The starting design was a 66-residue minibinder that laid its second strand alongside a strand of the target, the Aste57867_10850 protein from Aphanomyces, and rested its first helix against the neighbouring helical surface.

Target sequence: MFAKQYNNTAATFVFGWNNFLCPSSWLQQTITMRPNLLLHPTQRSLLDAIDTSIVTVLSQARSLGSVVVVYDDSMSQLEQLCTYYFPQCTRLFCAASDIAFVPHTPHGLNAIHQTKAMVFGASSLRQNCICVAPDAVRRGKFVSTPTAWPSMAQVLHHLSVLGQGLLSHVAQYHAALDICL

Starting binder sequence: GPIERFFLVFILDGDELREFRFYNPPDETDEASERRRLAEMLPIVRFLLEPAPSFRLVAIRFIVRN

Structure prediction before any mutation:
């Protein structure tokens, strides 16, 4: 029985891409070593699981509210990375996905803080959000990780936690929160 | 500065102590409001603990500070 109504106006979800949805520092190091390096089967399996988990988490968030993804480098670099390593994620760039991609800059972050955003990201995203909008951040919701350079397994773990229903519980909490996974 | 009211939750992850903060609105100071926030918080805490059976809830404290 479908008992709960989807409510887009109740929530705006903001996800950091770098070192939260994606183990971007680990991947950049791997790519820098050799462009044609064959990944071990375990590494490929973890990347495939992360790819699926990103789509799952973002789809769940979109069912609950508006979704914004914050990226560090460039949109073209993000698209190229997904084409090679996260092919399921390439669907997120279509207009039909209704996911906004915003650069990790003071202007981009300040626009996000015009709303009551729920921020899921690395510690640097949390800190930069506080820098551009300190009072708004104390009224918002923050879910972060302490690890600046997460492994693929660490990223898969926190995506797995998020994908199992945590997003709706965070959205339903009727005040601010600040938790570190 | 504004008065902060929050639950501070301490969880052990192996040997690492982690801290979670769940704020109460500053204008909601009554016991019934505090119980509502606690009831909303507990499912989140449970959700974080279930995937990691080595995690142990140590304490929940209610903090009021300027």
């Amino acid at each position: 029985m479908f008992a709960k109504q989807y409510n887009n106006t109740a929530a705006t979800f903001v996800f950091g891409w770098n070192n939260f949805l994606c183990p971007s520092s680990w991947l950049q190091q791997t790519i820098t070593m050799r462009p044609n390096l064959l990944l071990h089967p375990t590494q490929r399996s973890l990347l495939d699981a992360i790819d699926t988990s990103i789509v799952t988490v973002l789809s769940q968030a979109r069912s609950l509210g508006s979704v914004v993804v914050v990226y560090d480098d460039s949109m073209s670099q993000l698209e190229q990375l997904c084409t090679y390593y996260f092919p399921q994620c390439t669907r997120l760039f279509c207009a039909a996905s209704d996911i906004a991609f915003v650069p990790h800059t003071p202007h981009g972050l300040n626009a996000i803080h015009q709303t009551k955003a729920m921020v899921f990201g690395a510690s640097s995203l949390r800190q930069n959000c506080i820098c551009v909008a300190p009072d708004a951040v104390r009224r918002g919701k923050f879910v972060s990780t302490p690890t600046a350079w997460p492994s693929m397994a660490q990223v898969l773990h926190h995506l797995s936690v998020l994908g199992q229903g945590l997003l709706s519980h965070v959205a339903q909490y009727h005040a601010a929160l600040d938790i570190c996974l | 500065g504004p008065i902060e009211r929050f639950f501070l939750v301490f969880i052990l992850d192996g040997d690492e102590l982690r801290e979670f903060r769940f704020y109460n609105p500053p204008d909601e100071t009554d016991e019934a409001s505090e119980r509502r926030r606690l009831a909303e918080m507990l499912p989140i805490v449970r959700f974080l603990l279930e995937p990691a059976p080595s995690f142990r809830l140590v304490a929940i404290r209610f903090i009021v500070r300027n």

Along the binder's strand, Arg21 and Tyr23 paired backbone to backbone with target Asp178 and Ala176, while Arg18, Phe20 and Phe22 met the target's C-terminal stretch. The binder's helix ran from Arg37 and Glu40, beside target Tyr173, through Ile44 and Phe47 to Pro51, beside target Val161. Binder Glu4 formed a salt bridge with target Arg138.

Each variant was made from the best design so far, called the template. However plausible, the structures and binding effects described here were all computed, not measured.

Once alanine 59 was changed to serine, the binder was predicted to grip the target about as tightly as the template did. Neither side chain made lasting contact with the target from this spot on the third strand, and alanine stayed.

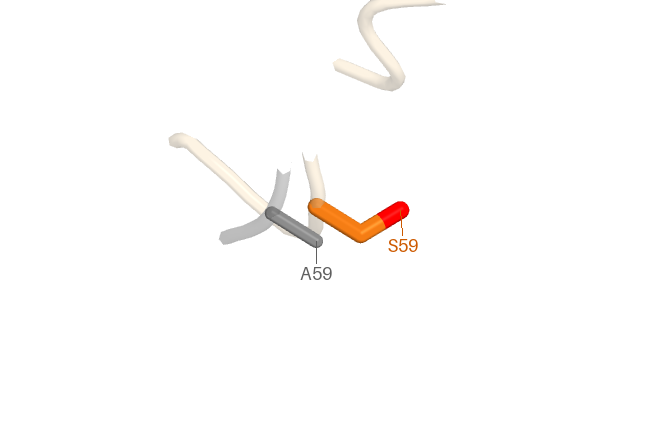
Alanine 59 to serine, with the old side chain gray and the new one orange; target residues, blue in close-ups, were too distant to draw here. Throughout, dashed lines are the polar contacts of just the one model drawn; a bond that most other predictions lack is treated as absent in the text.

Given arginine 18 to valine, the variant was expected to fall far short of the template in binding. From the second strand, arginine had hydrogen-bonded to the backbone of target Leu181. Valine leaned on target Cys180 instead. Its short hydrocarbon side chain could not donate a hydrogen bond, which probably contributed to the loss.

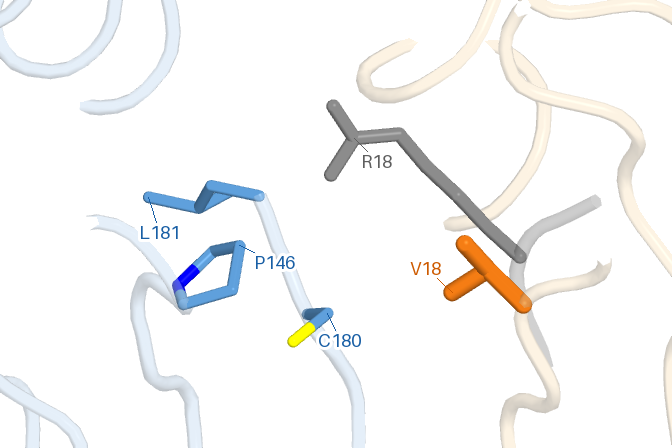
Arginine 18 to valine, with target Pro146, Cys180 and Leu181.

The arginine 18 to tyrosine mutant looked, in the prediction, like a step backward. Tyrosine lay against target Pro146, and binder Tyr23 gained contact with target Arg138, but the bond to Leu181 was again missing. New packing apparently could not make up for arginine's long reach to that backbone, so Arg18 was retained.

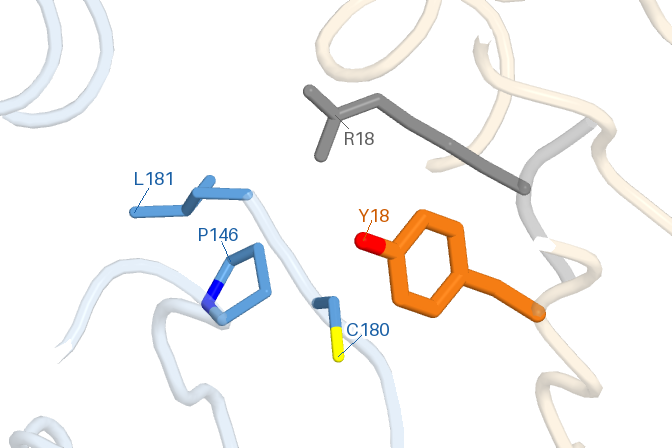
Arginine 18 to tyrosine, with target Pro146, Cys180 and Leu181.

The phenylalanine 22 to methionine variant behaved in the model as a severely compromised binder. The ring, on the second strand, had nestled among target Tyr173, Leu177 and Ile179. The variant could not be placed reliably, leaving its contacts unknown, but a flexible chain was plausibly a poor substitute for a broad, rigid ring in this hydrophobic patch.

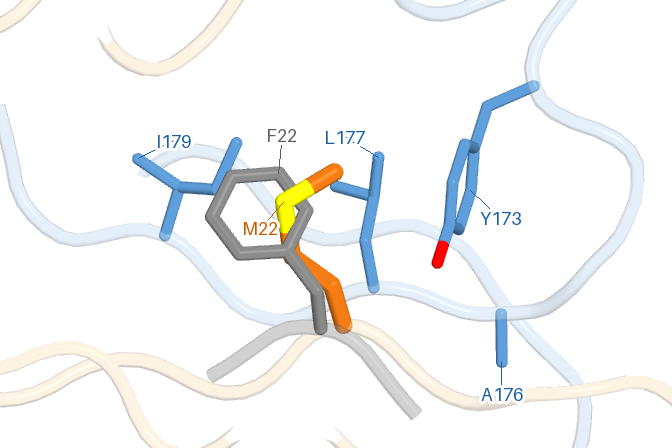
Phenylalanine 22 to methionine, with target Tyr173, Ala176, Leu177 and Ile179.

Where phenylalanine 22 was changed to leucine, predicted affinity dropped steeply. Again no trustworthy arrangement of the complex emerged. Leucine kept the position hydrophobic but was smaller and lacked an aromatic face, suggesting that greasiness alone did not satisfy the surface around target Tyr173. The template was unchanged.

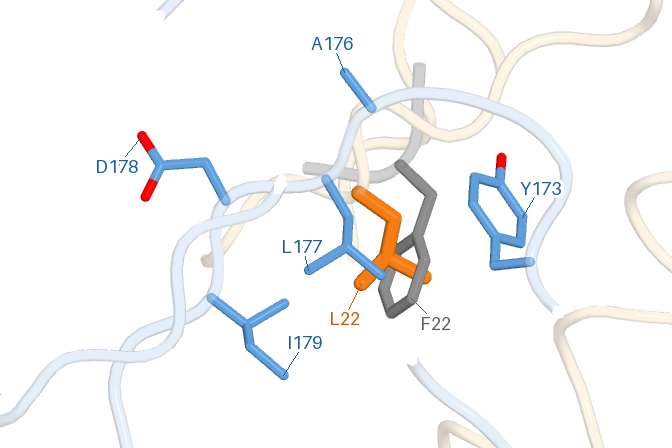
Phenylalanine 22 to leucine, overlaid on the earlier design's pose, with target Tyr173, Ala176, Leu177, Asp178 and Ile179.

Once proline 25 was changed to arginine, the binder was predicted to hold the target more tightly than the template did. In the loop after the second strand, proline had rested on target Ala175, whereas arginine hydrogen-bonded to the backbone of target His174. Proline had no hydrogen to donate, so supplying a donor for this target loop was the likely benefit. The variant became the template.

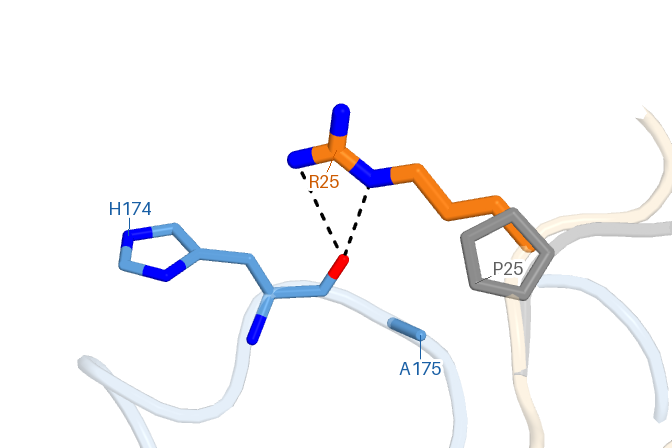
Proline 25 to arginine, with target His174 and Ala175.

Given arginine 37 to isoleucine, binding was expected to fall well below the template's. From the helix, arginine had lain against target Tyr173 and His174, but isoleucine only grazed Tyr173. Binder Arg25 also lost its bond to His174, although binder Arg18 picked up packing with target Leu181. The shorter, branched side chain seemed unable to support this end of the interface, and it was not kept.

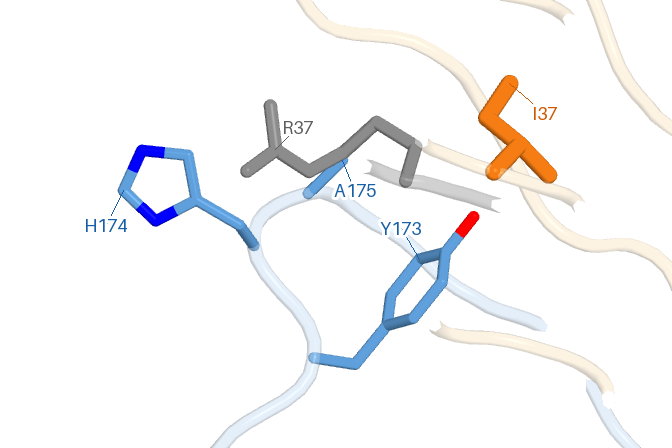
Arginine 37 to isoleucine, with target Tyr173, His174 and Ala175.

Frankly, the phenylalanine 22 to isoleucine mutant looked like a long step backward in predicted binding. In the template, Phe22 had packed among target Tyr173, Leu177 and Ile179, with its backbone hydrogen-bonded to Tyr173. Isoleucine, like methionine and leucine, left the binder's placement uncertain. Together these results pointed to a need for the ring's size and flat shape, and Phe22 stayed.

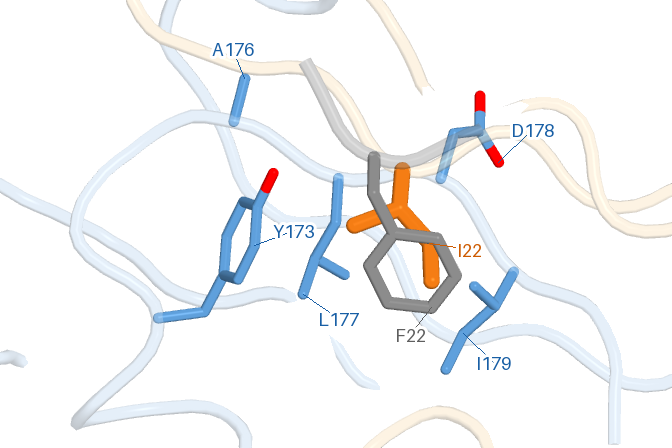
Phenylalanine 22 to isoleucine, overlaid on the earlier design's pose, with target Tyr173, Ala176, Leu177, Asp178 and Ile179.

The alanine 52 to glutamine variant was modelled as an improved binder. Alanine, in the loop following the helix, had made no consistent contact with the target. Glutamine hydrogen-bonded to target His157 and lay against both it and Val161. Its methylene groups and polar amide tip probably suited this mixed surface and extended the interface. The replacement joined Arg25 in the template.

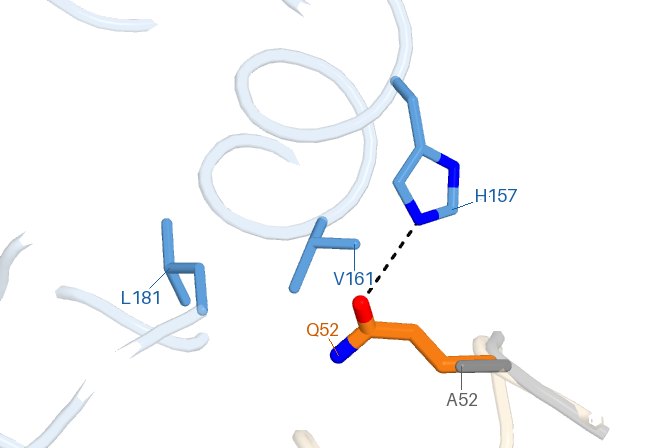
Alanine 52 to glutamine, with target His157, Val161 and Leu181.

Where alanine 39 to glutamate and proline 51 to alanine were introduced together, computed affinity climbed. Both sat in the helix. Position 39 had no stable target contact before or after, and Ala51 touched target Val161 as proline had. The differences lay elsewhere: binder Met41, Phe47 and Leu48 gained packing against target Tyr173, Val161 and Leu166, respectively, while binder Pro43 eased away from target His169.

Removing a proline may have let the helix settle more favorably, but neither replacement was tested alone, so neither could be given the credit. Both were carried forward.

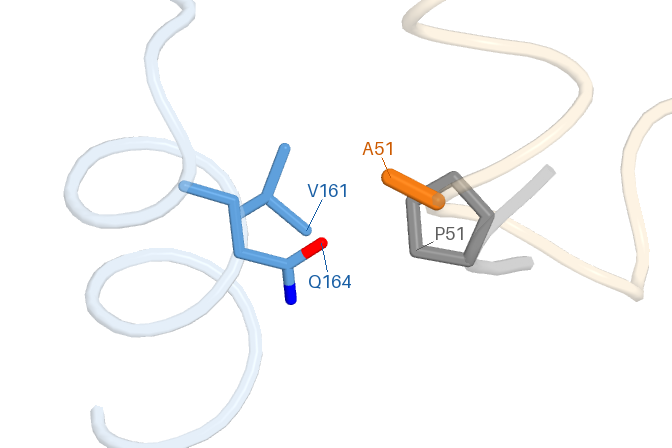
Proline 51 to alanine, with target Val161 and Gln164.

Once phenylalanine 47 was changed to valine, the modelled grip was about as tight as the template's. The ring had spread from the helix across target Val161, Gln164, Gly165, Leu166 and His169, whereas valine reached only Leu166. Meanwhile binder Arg37, Pro43 and Ile44 gained contact with target His174, His169 and Val170, respectively, perhaps offsetting the loss. The template kept Phe47.

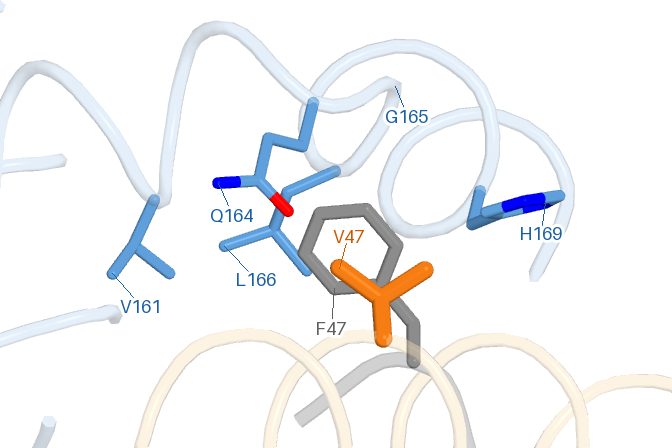
Phenylalanine 47 to valine, with target Val161, Gln164, Gly165, Leu166 and His169.

Given phenylalanine 20 to asparagine, the variant was expected to roughly equal the template in binding. On the second strand, phenylalanine had covered target Ile179 and Cys180. Asparagine still met Ile179 and hydrogen-bonded to the backbone of Cys180, possibly a fair exchange of hydrophobic surface for a polar bond. Binder Arg25 gained packing with target His174, while binder Met41 and Leu48 lost theirs with target Tyr173 and Leu166. Phe20 remained.

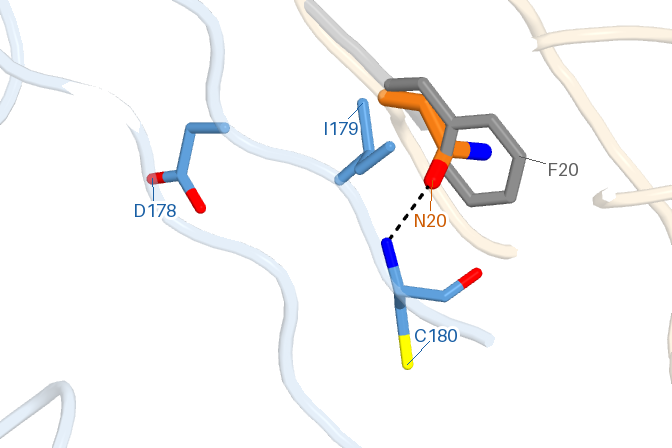
Phenylalanine 20 to asparagine, with target Asp178, Ile179 and Cys180.

The proline 43 to arginine mutant looked like a wash in the prediction. Proline only brushed target His169 from this helix position, and arginine did no more despite its length. Binder Arg37 gained contact with target His174 as binder Met41 lost contact with target Tyr173. The replacement was not adopted.

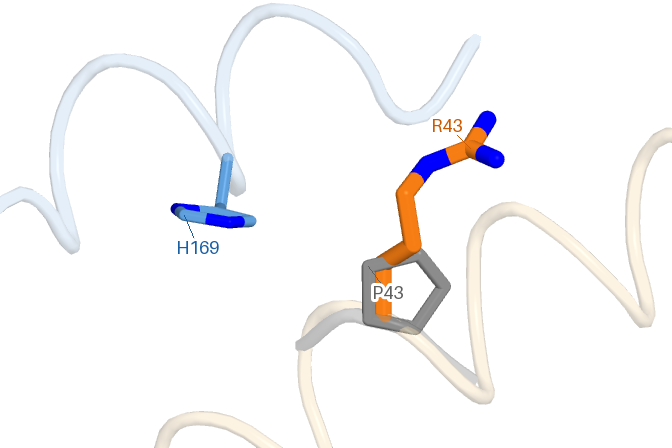
Proline 43 to arginine, with target His169.

The alanine 59 to serine variant, remade on the current template, behaved as an equivalent binder in the model. The position still lacked a steady partner on the target, which presumably left the added hydroxyl nothing to contribute. Alanine again stayed.

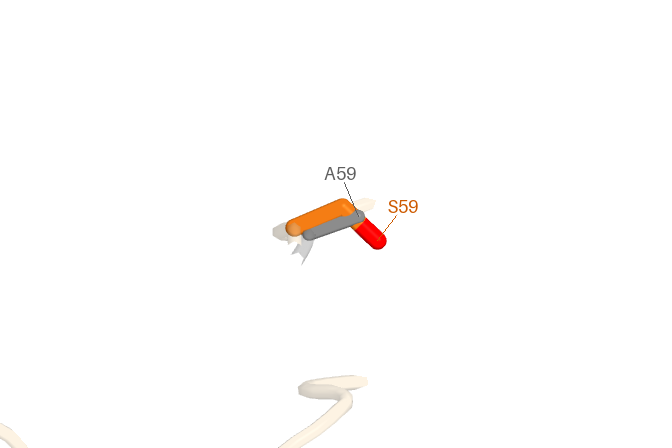
Alanine 59 to serine, with no target residue near enough to show.

Where arginine 37 was changed to leucine, predicted affinity fell sharply. Leucine still lay against target Tyr173, but binder Phe22 lost its backbone hydrogen bond to that residue and binder Met41 lost its packing there. Binder Arg25 gained contact with target His174. As with isoleucine, a shorter, uncharged side chain came with disturbed contacts nearby, suggesting that arginine's length or charge helped organize the region. Arg37 was retained.

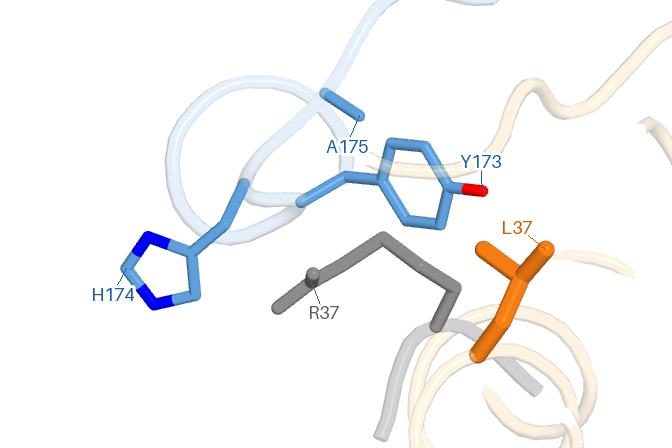
Arginine 37 to leucine, with target Tyr173, His174 and Ala175.

Once glutamate 4 was changed to aspartate, the binder was predicted to hold on about as firmly as the template. From the first strand, either acid lay against target Arg138 and formed a salt bridge with it. The flexible arginine could probably accommodate the shorter side chain. Glu4 stayed.

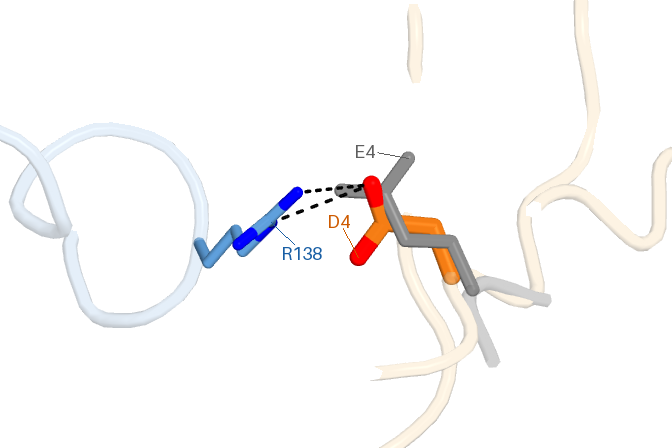
Glutamate 4 to aspartate, with target Arg138.

Given glutamine 52 to asparagine, the variant was expected to bind about as well as the template. The shorter amide kept the hydrogen bond to target His157 but gave up contact with Val161, while binder Arg18 gained packing with target Leu181. Set beside the earlier result with alanine, this suggested that the hydrogen bond was the position's main contribution. The template kept Gln52.

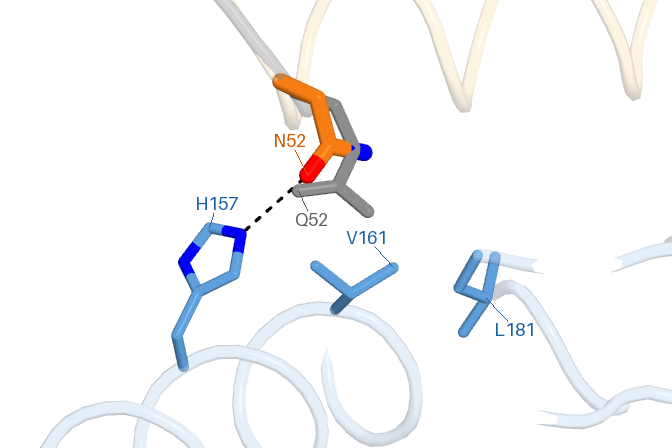
Glutamine 52 to asparagine, with target His157, Val161 and Leu181.

The best design overall carried proline 25 to arginine, alanine 39 to glutamate, proline 51 to alanine and alanine 52 to glutamine. It was predicted to bind far better than the starting design, and its interface was modelled with confidence.

Final binder sequence: GPIERFFLVFILDGDELREFRFYNRPDETDEASERRRLEEMLPIVRFLLEAQPSFRLVAIRFIVRN

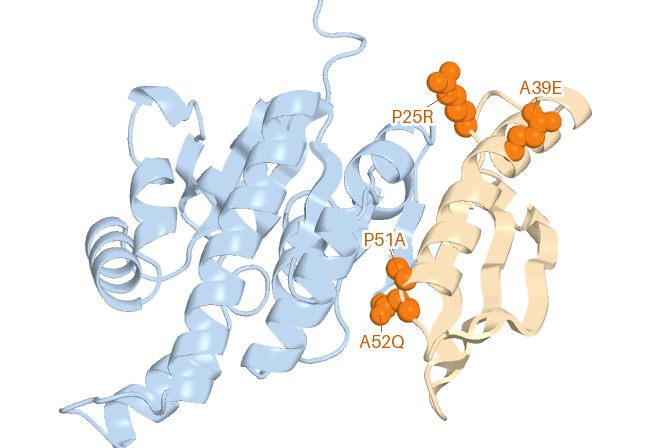
The whole final complex, with the target pale blue, the binder pale orange and side chains that differ from the start as orange spheres.

Taken together, the predictions favored a binder that paired its strand with target Ala176 and Asp178 and surrounded target Tyr173. The most sensitive binder positions tested were 22, which called for phenylalanine's ring against target Tyr173, Leu177 and Ile179; 37, which called for arginine beside Tyr173; and 18, where arginine reached the backbone of target Leu181. The replacements to avoid were aliphatic side chains or methionine at 22, leucine or isoleucine at 37, and valine or tyrosine at 18.

Predicted gains came from hydrogen-bonding residues in the binder's loops, with arginine at 25 facing the backbone of target His174 and an amide at 52 facing target His157, and from Glu39 and Ala51 as a pair. The predictions allowed more freedom elsewhere on the binder: either acid at 4, phenylalanine or asparagine at 20, phenylalanine or valine at 47, and the alternatives tried at 43 and 59. Binder Arg21, Tyr23, Glu40, Met41, Ile44 and Leu48 also formed part of the final interface, but they were never varied, so their preferences remained unknown.